The target is a thiol:disulfide interchange protein DsbD N-terminal domain-containing protein from Bacteroidota.

Target sequence: MEKHCAMKDMRTIALALSLFAGLPLSAQLNPVSWTFESRALGEGEYELVMTADLDPGWNIYSQYLESDDGPVRTSFYFELPDGVELLGKTSEEGHRKEGYDSLFDMNVVKFSGRVVFRQRVKAPAGGHIQGAVEYMTCDDERCLPPREVPFSIALQ

Starting binder: QPPRRIIRNDGEEITPEEIRQRRMERFLRMLRRFQRILRRRARRMSPEEYRRLKRRYYEFMRERRKNMDSYYNYLYRYRQ

Predicted complex (target, then binder):
Amino acid sequence: MEKHCAMKDMRTIALALSLFAGLPLSAQLNPVSWTFESRALGEGEYELVMTADLDPGWNIYSQYLESDDGPVRTSFYFELPDGVELLGKTSEEGHRKEGYDSLFDMNVVKFSGRVVFRQRVKAPAGGHIQGAVEYMTCDDERCLPPREVPFSIALQ
Amino acid sequence: QPPRRIIRNDGEEITPEEIRQRRMERFLRMLRRFQRILRRRARRMSPEEYRRLKRRYYEFMRERRKNMDSYYNYLYRYRQ
Repeated sequence: MEKHCAMKDMRTIALALSLFAGLPLSAQLNPVSWTFESRALGEGEYELVMTADLDPGWNIYSQYLESDDGPVRTSFYFELPDGVELLGKTSEEGHRKEGYDSLFDMNVVKFSGRVVFRQRVKAPAGGHIQGAVEYMTCDDERCLPPREVPFSIALQ
Repeated sequence: QPPRRIIRNDGEEITPEEIRQRRMERFLRMLRRFQRILRRRARRMSPEEYRRLKRRYYEFMRERRKNMDSYYNYLYRYRQ
């Protein structure tokens, strides 16, 4: 009794894969791309640089909104080993828009395009800073579920 | 192994349990805020506009609830 595994299965798999070749519409569900890096400042200090690149029409929200009952803020969580300290607050820089948002019935601060977040740290050389960023993104019509993106930033 | 310190962007030290609790509190505050907005605007909307806004708010809240579950998995990973 001969097994049916090799040639028929590969042709069937190829046809099945071509039937599912279309990209899911979920490409619209990830309009924010993150990159993470560091740069040495000297004297045991580093600057962590966390960059969000947003597709046209999409926004993320300031870390420092007036109210916590509106859009989900951008929040960084740094998991620090012994001997590592954050210096000051995480800054934010980008194409900033402040104004009334009728969906949330409040004033909000949001960013579009490219947003750069910076955090100074004092740390031993050669390690990594682990953590995550939580954010929510919206366009004019809808908001996507908040997401959490883990990171591991080498200190170089 | 002891948990690492977690420090937020504003310098606050926080635990995974506190993060979860604040997300739940924030979720409940937003739900109450949406309910207040709906009540205030009901007189100025057609029934269809009202249903559409209410649906947007509930869908938003439902998706936020999914994020809370995902964060729960992060807490377990961190506690390992």

All structures here are computed rather than measured, as is every verdict on whether a change helps, harms or preserves binding.

What do I7Q and N9H do at the binder's strand and the loop after it? The predicted effect is neutral, and the starting design remains the parent. Gln7 keeps isoleucine's backbone pairing with target Phe78 and its contacts with Leu80 and Leu86. His9 retains asparagine's backbone bonds to target Tyr64, Phe76 and Thr90. Main-chain bonding probably makes these positions forgiving.

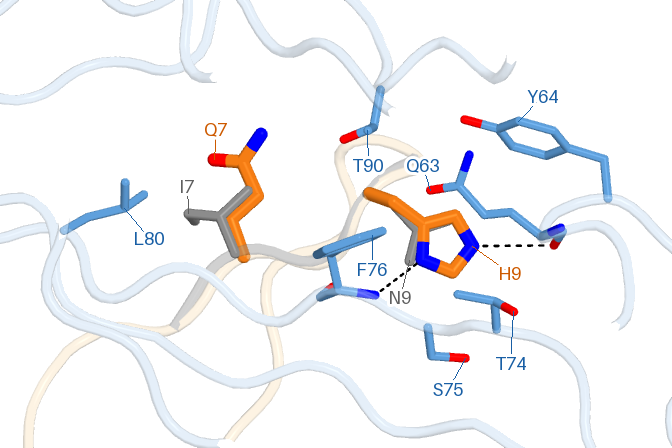
I7Q and N9H near target Gln63, Phe76 and Leu80, with old side chains gray, new ones orange and target residues blue. Only one of the repeated predictions is pictured each time, with dashes for its possible hydrogen bonds; a bond that most other predictions lack is treated as absent in the text.

How do R29E and R56K fare, one on each binder helix? They score level with the parent, which stays. Arg29's salt bridge to target Asp68 gives way to Glu29 lying against Asp69, while position 56 leaves target Leu103 and only grazes Glu141. That salt bridge appears dispensable.

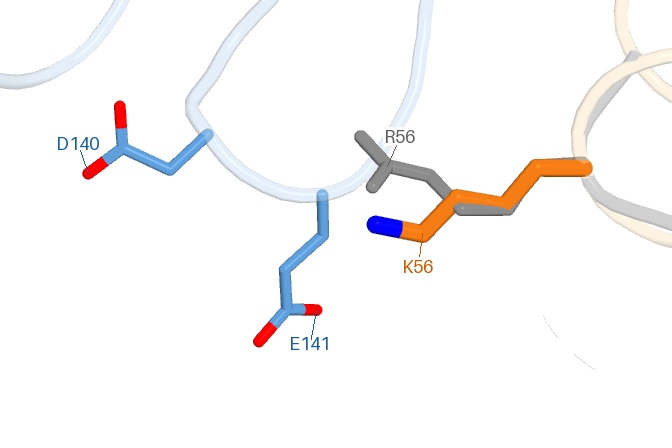
R56K near target Asp140 and Glu141, with the old binder laid onto the new pose.

Does the charge reversal E12R matter? It makes no appreciable difference in silico and is not kept. Neither glutamate nor arginine has a lasting contact with the target from this binder loop.

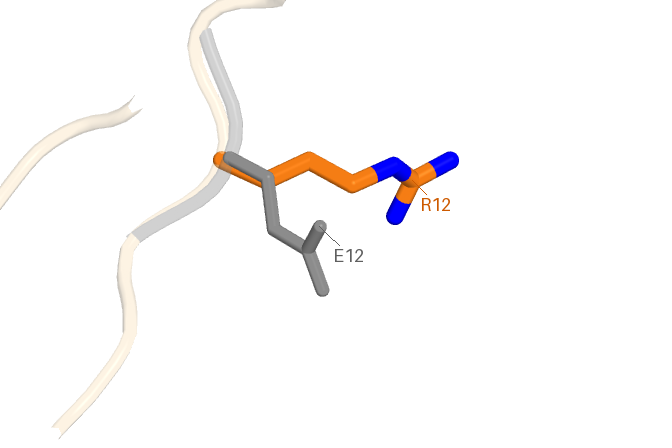
E12R, with no target residue close enough to draw.

What about R26K in the binder's first helix? The result is a predicted tie, leaving the parent in place. Arg26 rests against target Asp68, whereas Lys26 adds a salt bridge to it and a hydrogen bond to the Pro71 backbone. Its closeness to the positive target Arg73 may offset these.

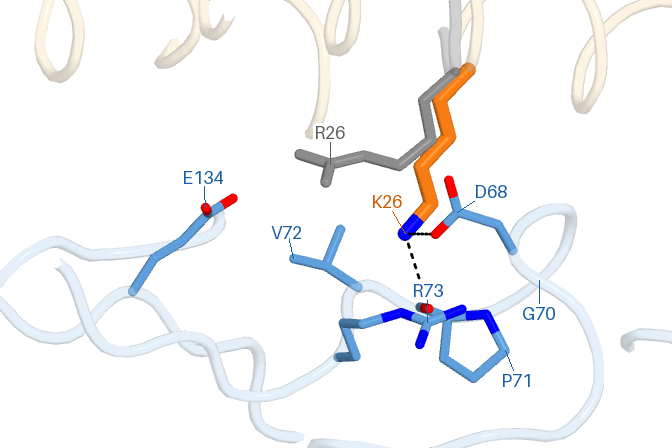
R26K beside target Asp68, Pro71 and Arg73.

What comes of Y74M, late in the binder's second helix? Predicted binding holds steady, and the change is set aside. Tyr74 only brushes target Glu79 and Glu148, while methionine settles against Pro150, a nonpolar contact that seems to add little.

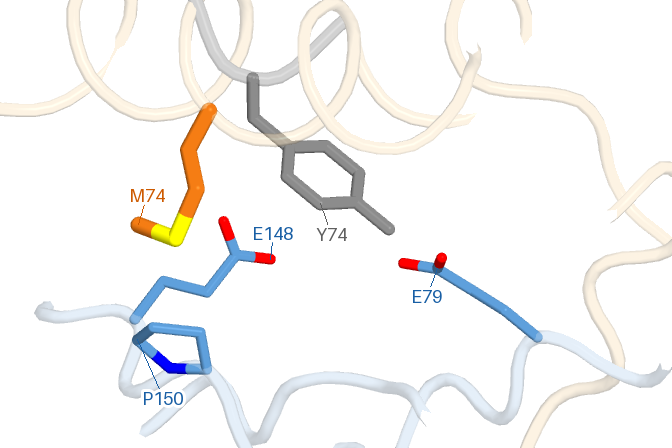
Y74M near target Glu79, Glu148 and Pro150.

And if the same helix takes E63Q and N67Q? The design scores alongside the parent and does not replace it. The binder's contacts with target Pro145 and Pro146 survive, and the longer Gln67 reaches Glu134 with a hydrogen bond, to no evident advantage.

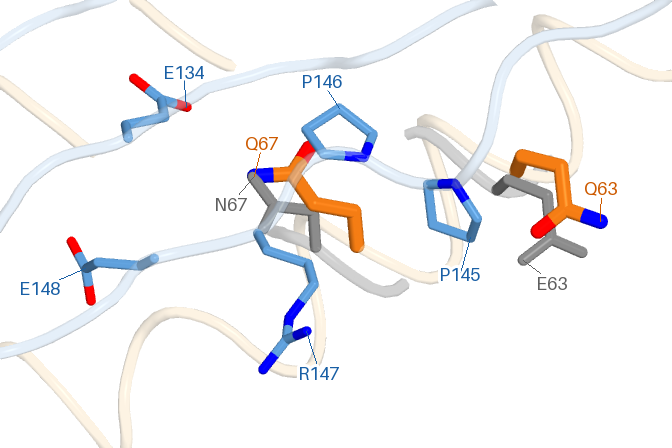
E63Q and N67Q by target Glu134, Pro145 and Pro146.

Does I7M alter the picture at the binder's strand? There is neither a predicted gain nor a loss, so Ile7 stays. Like isoleucine and glutamine, methionine pairs with the target's Phe78 backbone and lies against Leu80 and Leu86.

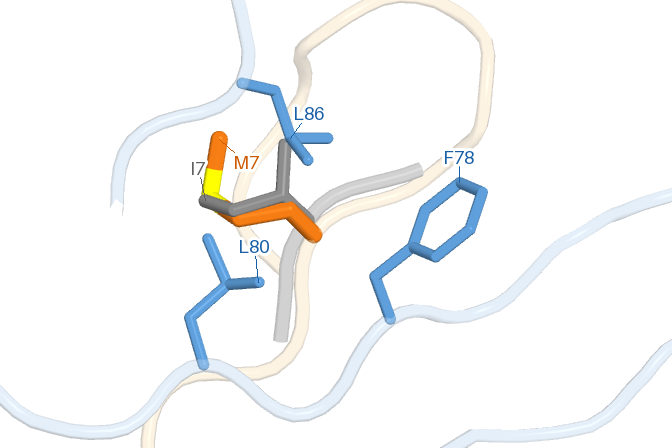
I7M with target Phe78, Leu80 and Leu86.

What happens with R4F, just ahead of that strand? The predicted effect is positive, and this design becomes the parent. Arg4 only skims the target around Glu79 and Leu80, but Phe4 lies firmly against both, and binder Tyr71 gains a hydrogen bond to Glu79. A flat nonpolar ring plausibly covers this strand edge better than a flexible charged chain.

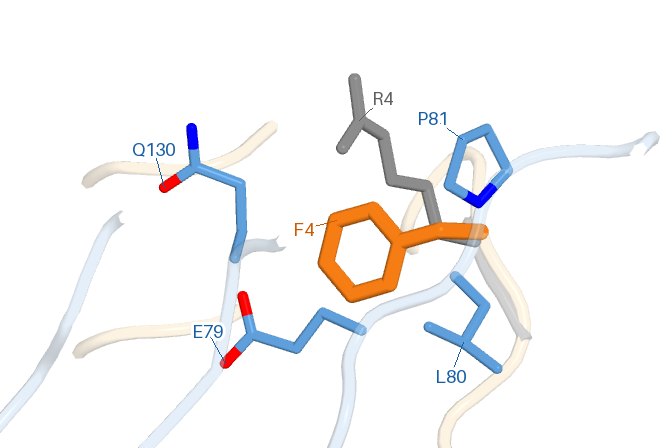
R4F near target Glu79, Leu80, Pro81 and Gln130.

How does Y71F compare in the binder's second helix? It scores below the new parent and is dropped. Tyr71 touches target Tyr77, Ala132 and Glu148 and hydrogen-bonds to Glu79, whereas Phe71 keeps only Glu148. The hydroxyl may help by holding the ring where it can reach Tyr77.

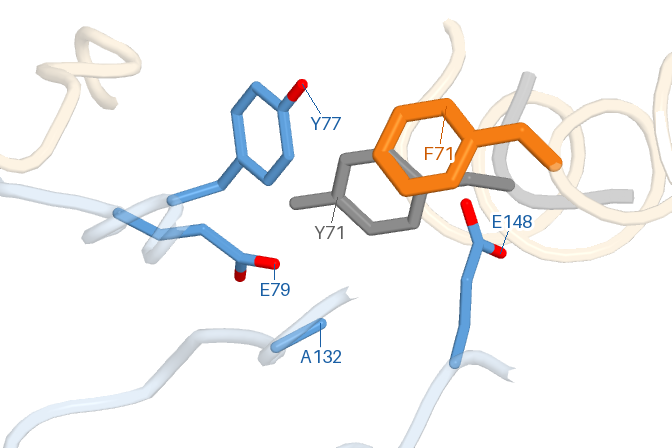
Y71F among target Tyr77, Glu79, Ala132 and Glu148.

What follows from F4D and I6L, in and beside the binder's strand? The pair underperforms in silico and is discarded. Leu6 keeps isoleucine's contact with target Tyr77 and adds Glu79, but Asp4 gives up phenylalanine's hold on Glu79 and Leu80. Binder Arg5 also loses its backbone pairing with Leu80. An acid repelled by Glu79 is a likely cause, though this step does not separate the changes.

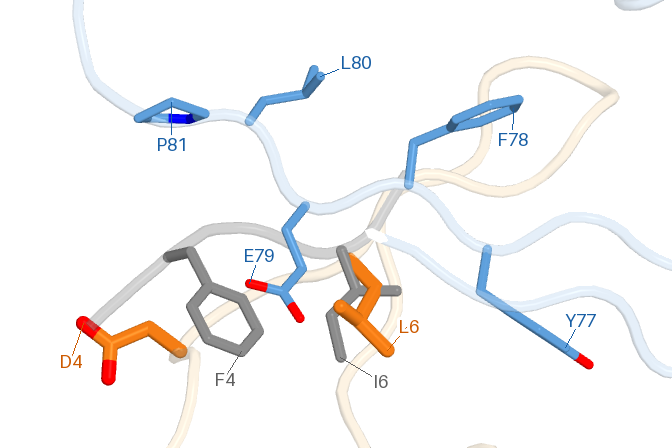
F4D and I6L along target Tyr77, Glu79 and Leu80.

Where do M30I and R33S leave the binder's first helix? They bring a predicted loss, so the parent stands. Position 30 trades target Gly70 and Phe104 for Asp69. Arg33 forms a salt bridge with target Asp69 and bonds to the backbones of Asp69, Phe104 and Asp105, while serine scarcely reaches Asp69. Either shorter side chain could loosen the grip on these loops.

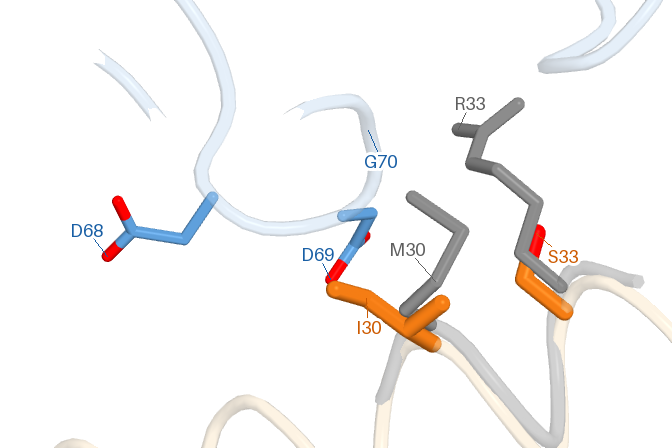
M30I and R33S near target Asp68, Asp69 and Gly70, with the old binder laid onto the new pose.

What does S70H do in the binder's second helix? Its predicted effect is negative, and Ser70 is retained. Serine hydrogen-bonds to target Glu148, but histidine merely leans on it. A new bond from the binder's Tyr71 backbone to Glu148 apparently fails to compensate.

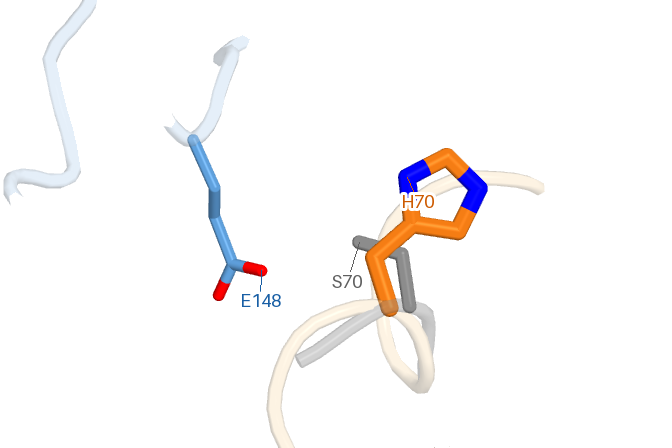
S70H beside target Glu148.

How do I19L and Y71L fare, one on each helix? Together they match the parent in silico and are not adopted. Leu19 preserves isoleucine's contact with target Tyr77. Leu71 loses Ala132 and the Glu79 bond but, unlike Phe71, stays on Tyr77. Meanwhile binder Tyr74 picks up Ala132 and binder Arg77 forms a salt bridge with Glu79, so neighbors may be filling in.

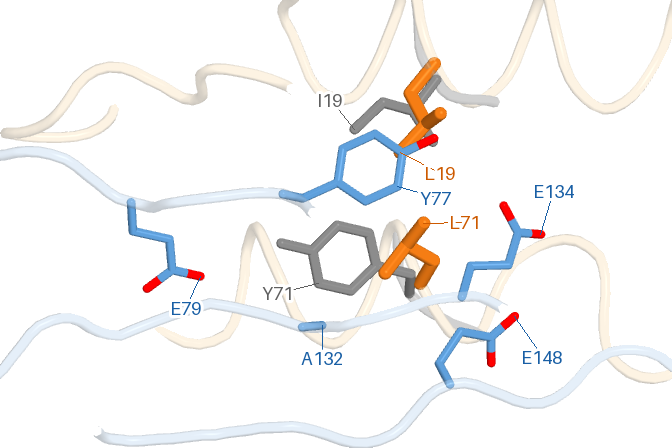
I19L and Y71L near target Tyr77, Glu79, Ala132 and Glu148.

What is the effect of N67S in the second helix? It is a predicted loss, and the change is not kept. Binder Asn67 hardly meets target Pro146 and Glu148, while serine touches Pro146 and bonds to its backbone. These closer contacts do not explain the result, although binder Tyr71 slipping off target Tyr77 might.

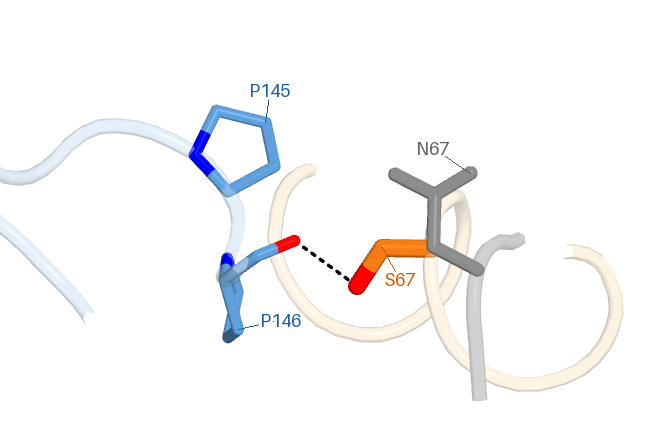
N67S near target Pro145 and Pro146.

What about R5Y in the binder's strand with R56L in its second helix? The design scores far below the parent and is rejected. Tyr5 still pairs with target Leu80 but lacks arginine's bond to the Val84 backbone. Leu56 replaces a bond to the target's Glu141 backbone with contacts to Leu103, Phe104 and Cys143. The pose shifts, separating binder Phe60 from Cys143 and breaking binder Tyr57's bond to Leu103. The Val84 bond has vanished harmlessly before, so the shift is the likelier culprit, but neither change is tested alone.

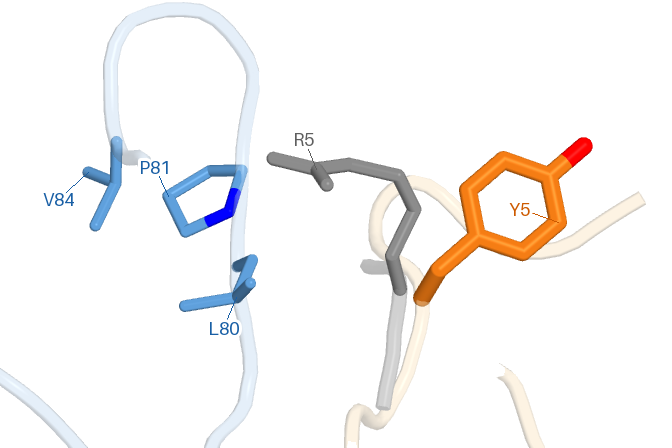
R5Y near target Leu80, Pro81 and Val84.

How does the binder respond to R23N and R56N, one on each helix? It outperforms the parent in silico and takes its place. Asn23 gives up arginine's salt bridges to target Glu134 and Glu148, Asn56 keeps the bond to the Glu141 backbone, and binder Ile14 comes against target Tyr77. The contacts offer no clear explanation, and neither change can be credited alone.

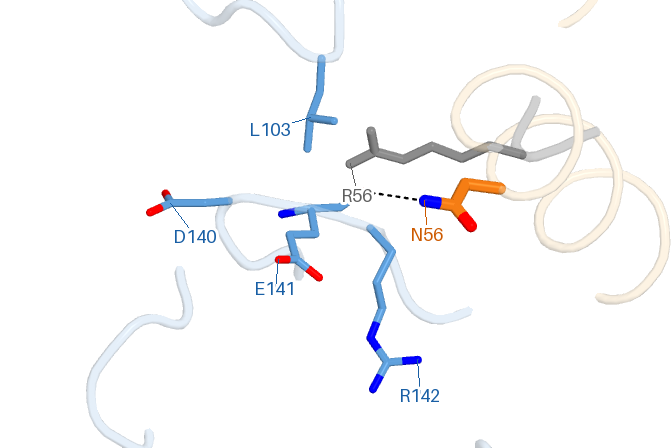
R56N near target Leu103, Asp140, Glu141 and Arg142.

What do Y71R and Y74R do in the second helix? The predicted effect is negative, and both binder tyrosines stay. Arg71 forms a salt bridge with target Glu79 but leaves Tyr77 and Ala132, while Arg74 lets go of Pro150 and finds no stable partner. Binder Tyr72 moves onto Tyr77 and Glu79, yet this and the charge pairing seem not to repay the lost packing.

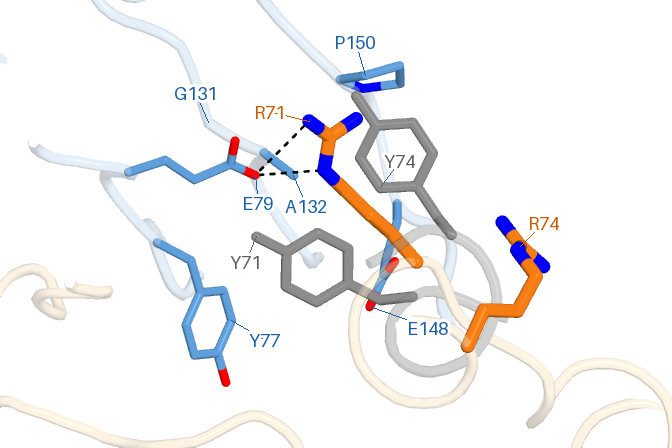
Y71R and Y74R near target Tyr77, Glu79, Ala132, Glu148 and Pro150.

The best design overall carries R4F, R23N and R56N. It scores far above the starting design, with a confidently predicted interface.

Final binder: QPPFRIIRNDGEEITPEEIRQRNMERFLRMLRRFQRILRRRARRMSPEEYRRLKRNYYEFMRERRKNMDSYYNYLYRYRQ

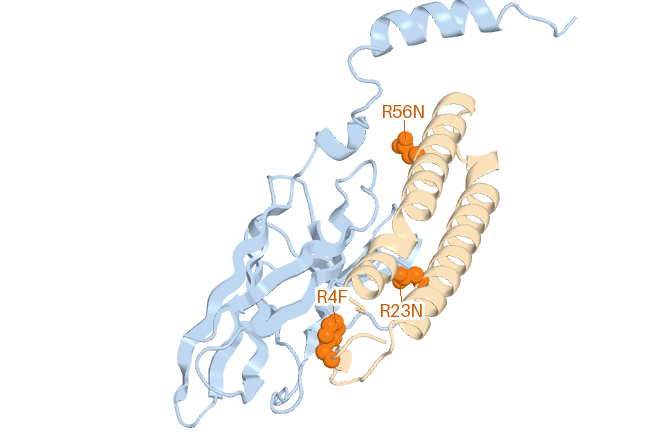
The final complex, with the target pale blue, the binder pale orange and side chains that differ from the start as orange spheres.

For this target, the predictions favor a binder strand and adjoining loop that pair with the backbone at Phe76, Phe78 and Leu80. Side chains at binder positions 7 and 9 have some latitude, while phenylalanine suits position 4, over target Glu79 and Leu80. Target Tyr77 is covered by binder Ile6, Ile14, Ile19 and Tyr71. Tyrosine at 71 also bonds to Glu79, and a small hydroxyl at 70 suits target Glu148.

In the modelled first helix, arginines at 33, 40 and 41 meet target Asp69 and Asp105, while nonpolar residues at 30, 34 and 37 cover Phe104. In the second, Phe60 lies against target Met136 and the Cys143 to Pro146 loop, and a polar residue is favored at 56.

The predictions argue against Phe71, His70 or Ser67 in the binder. They also disfavor, though only as tested in pairs, Asp4 with Leu6, shorter residues at 30 and 33, arginines at 71 and 74, and especially Tyr5 with Leu56. Extra salt bridges alone are no guide to better predicted binding.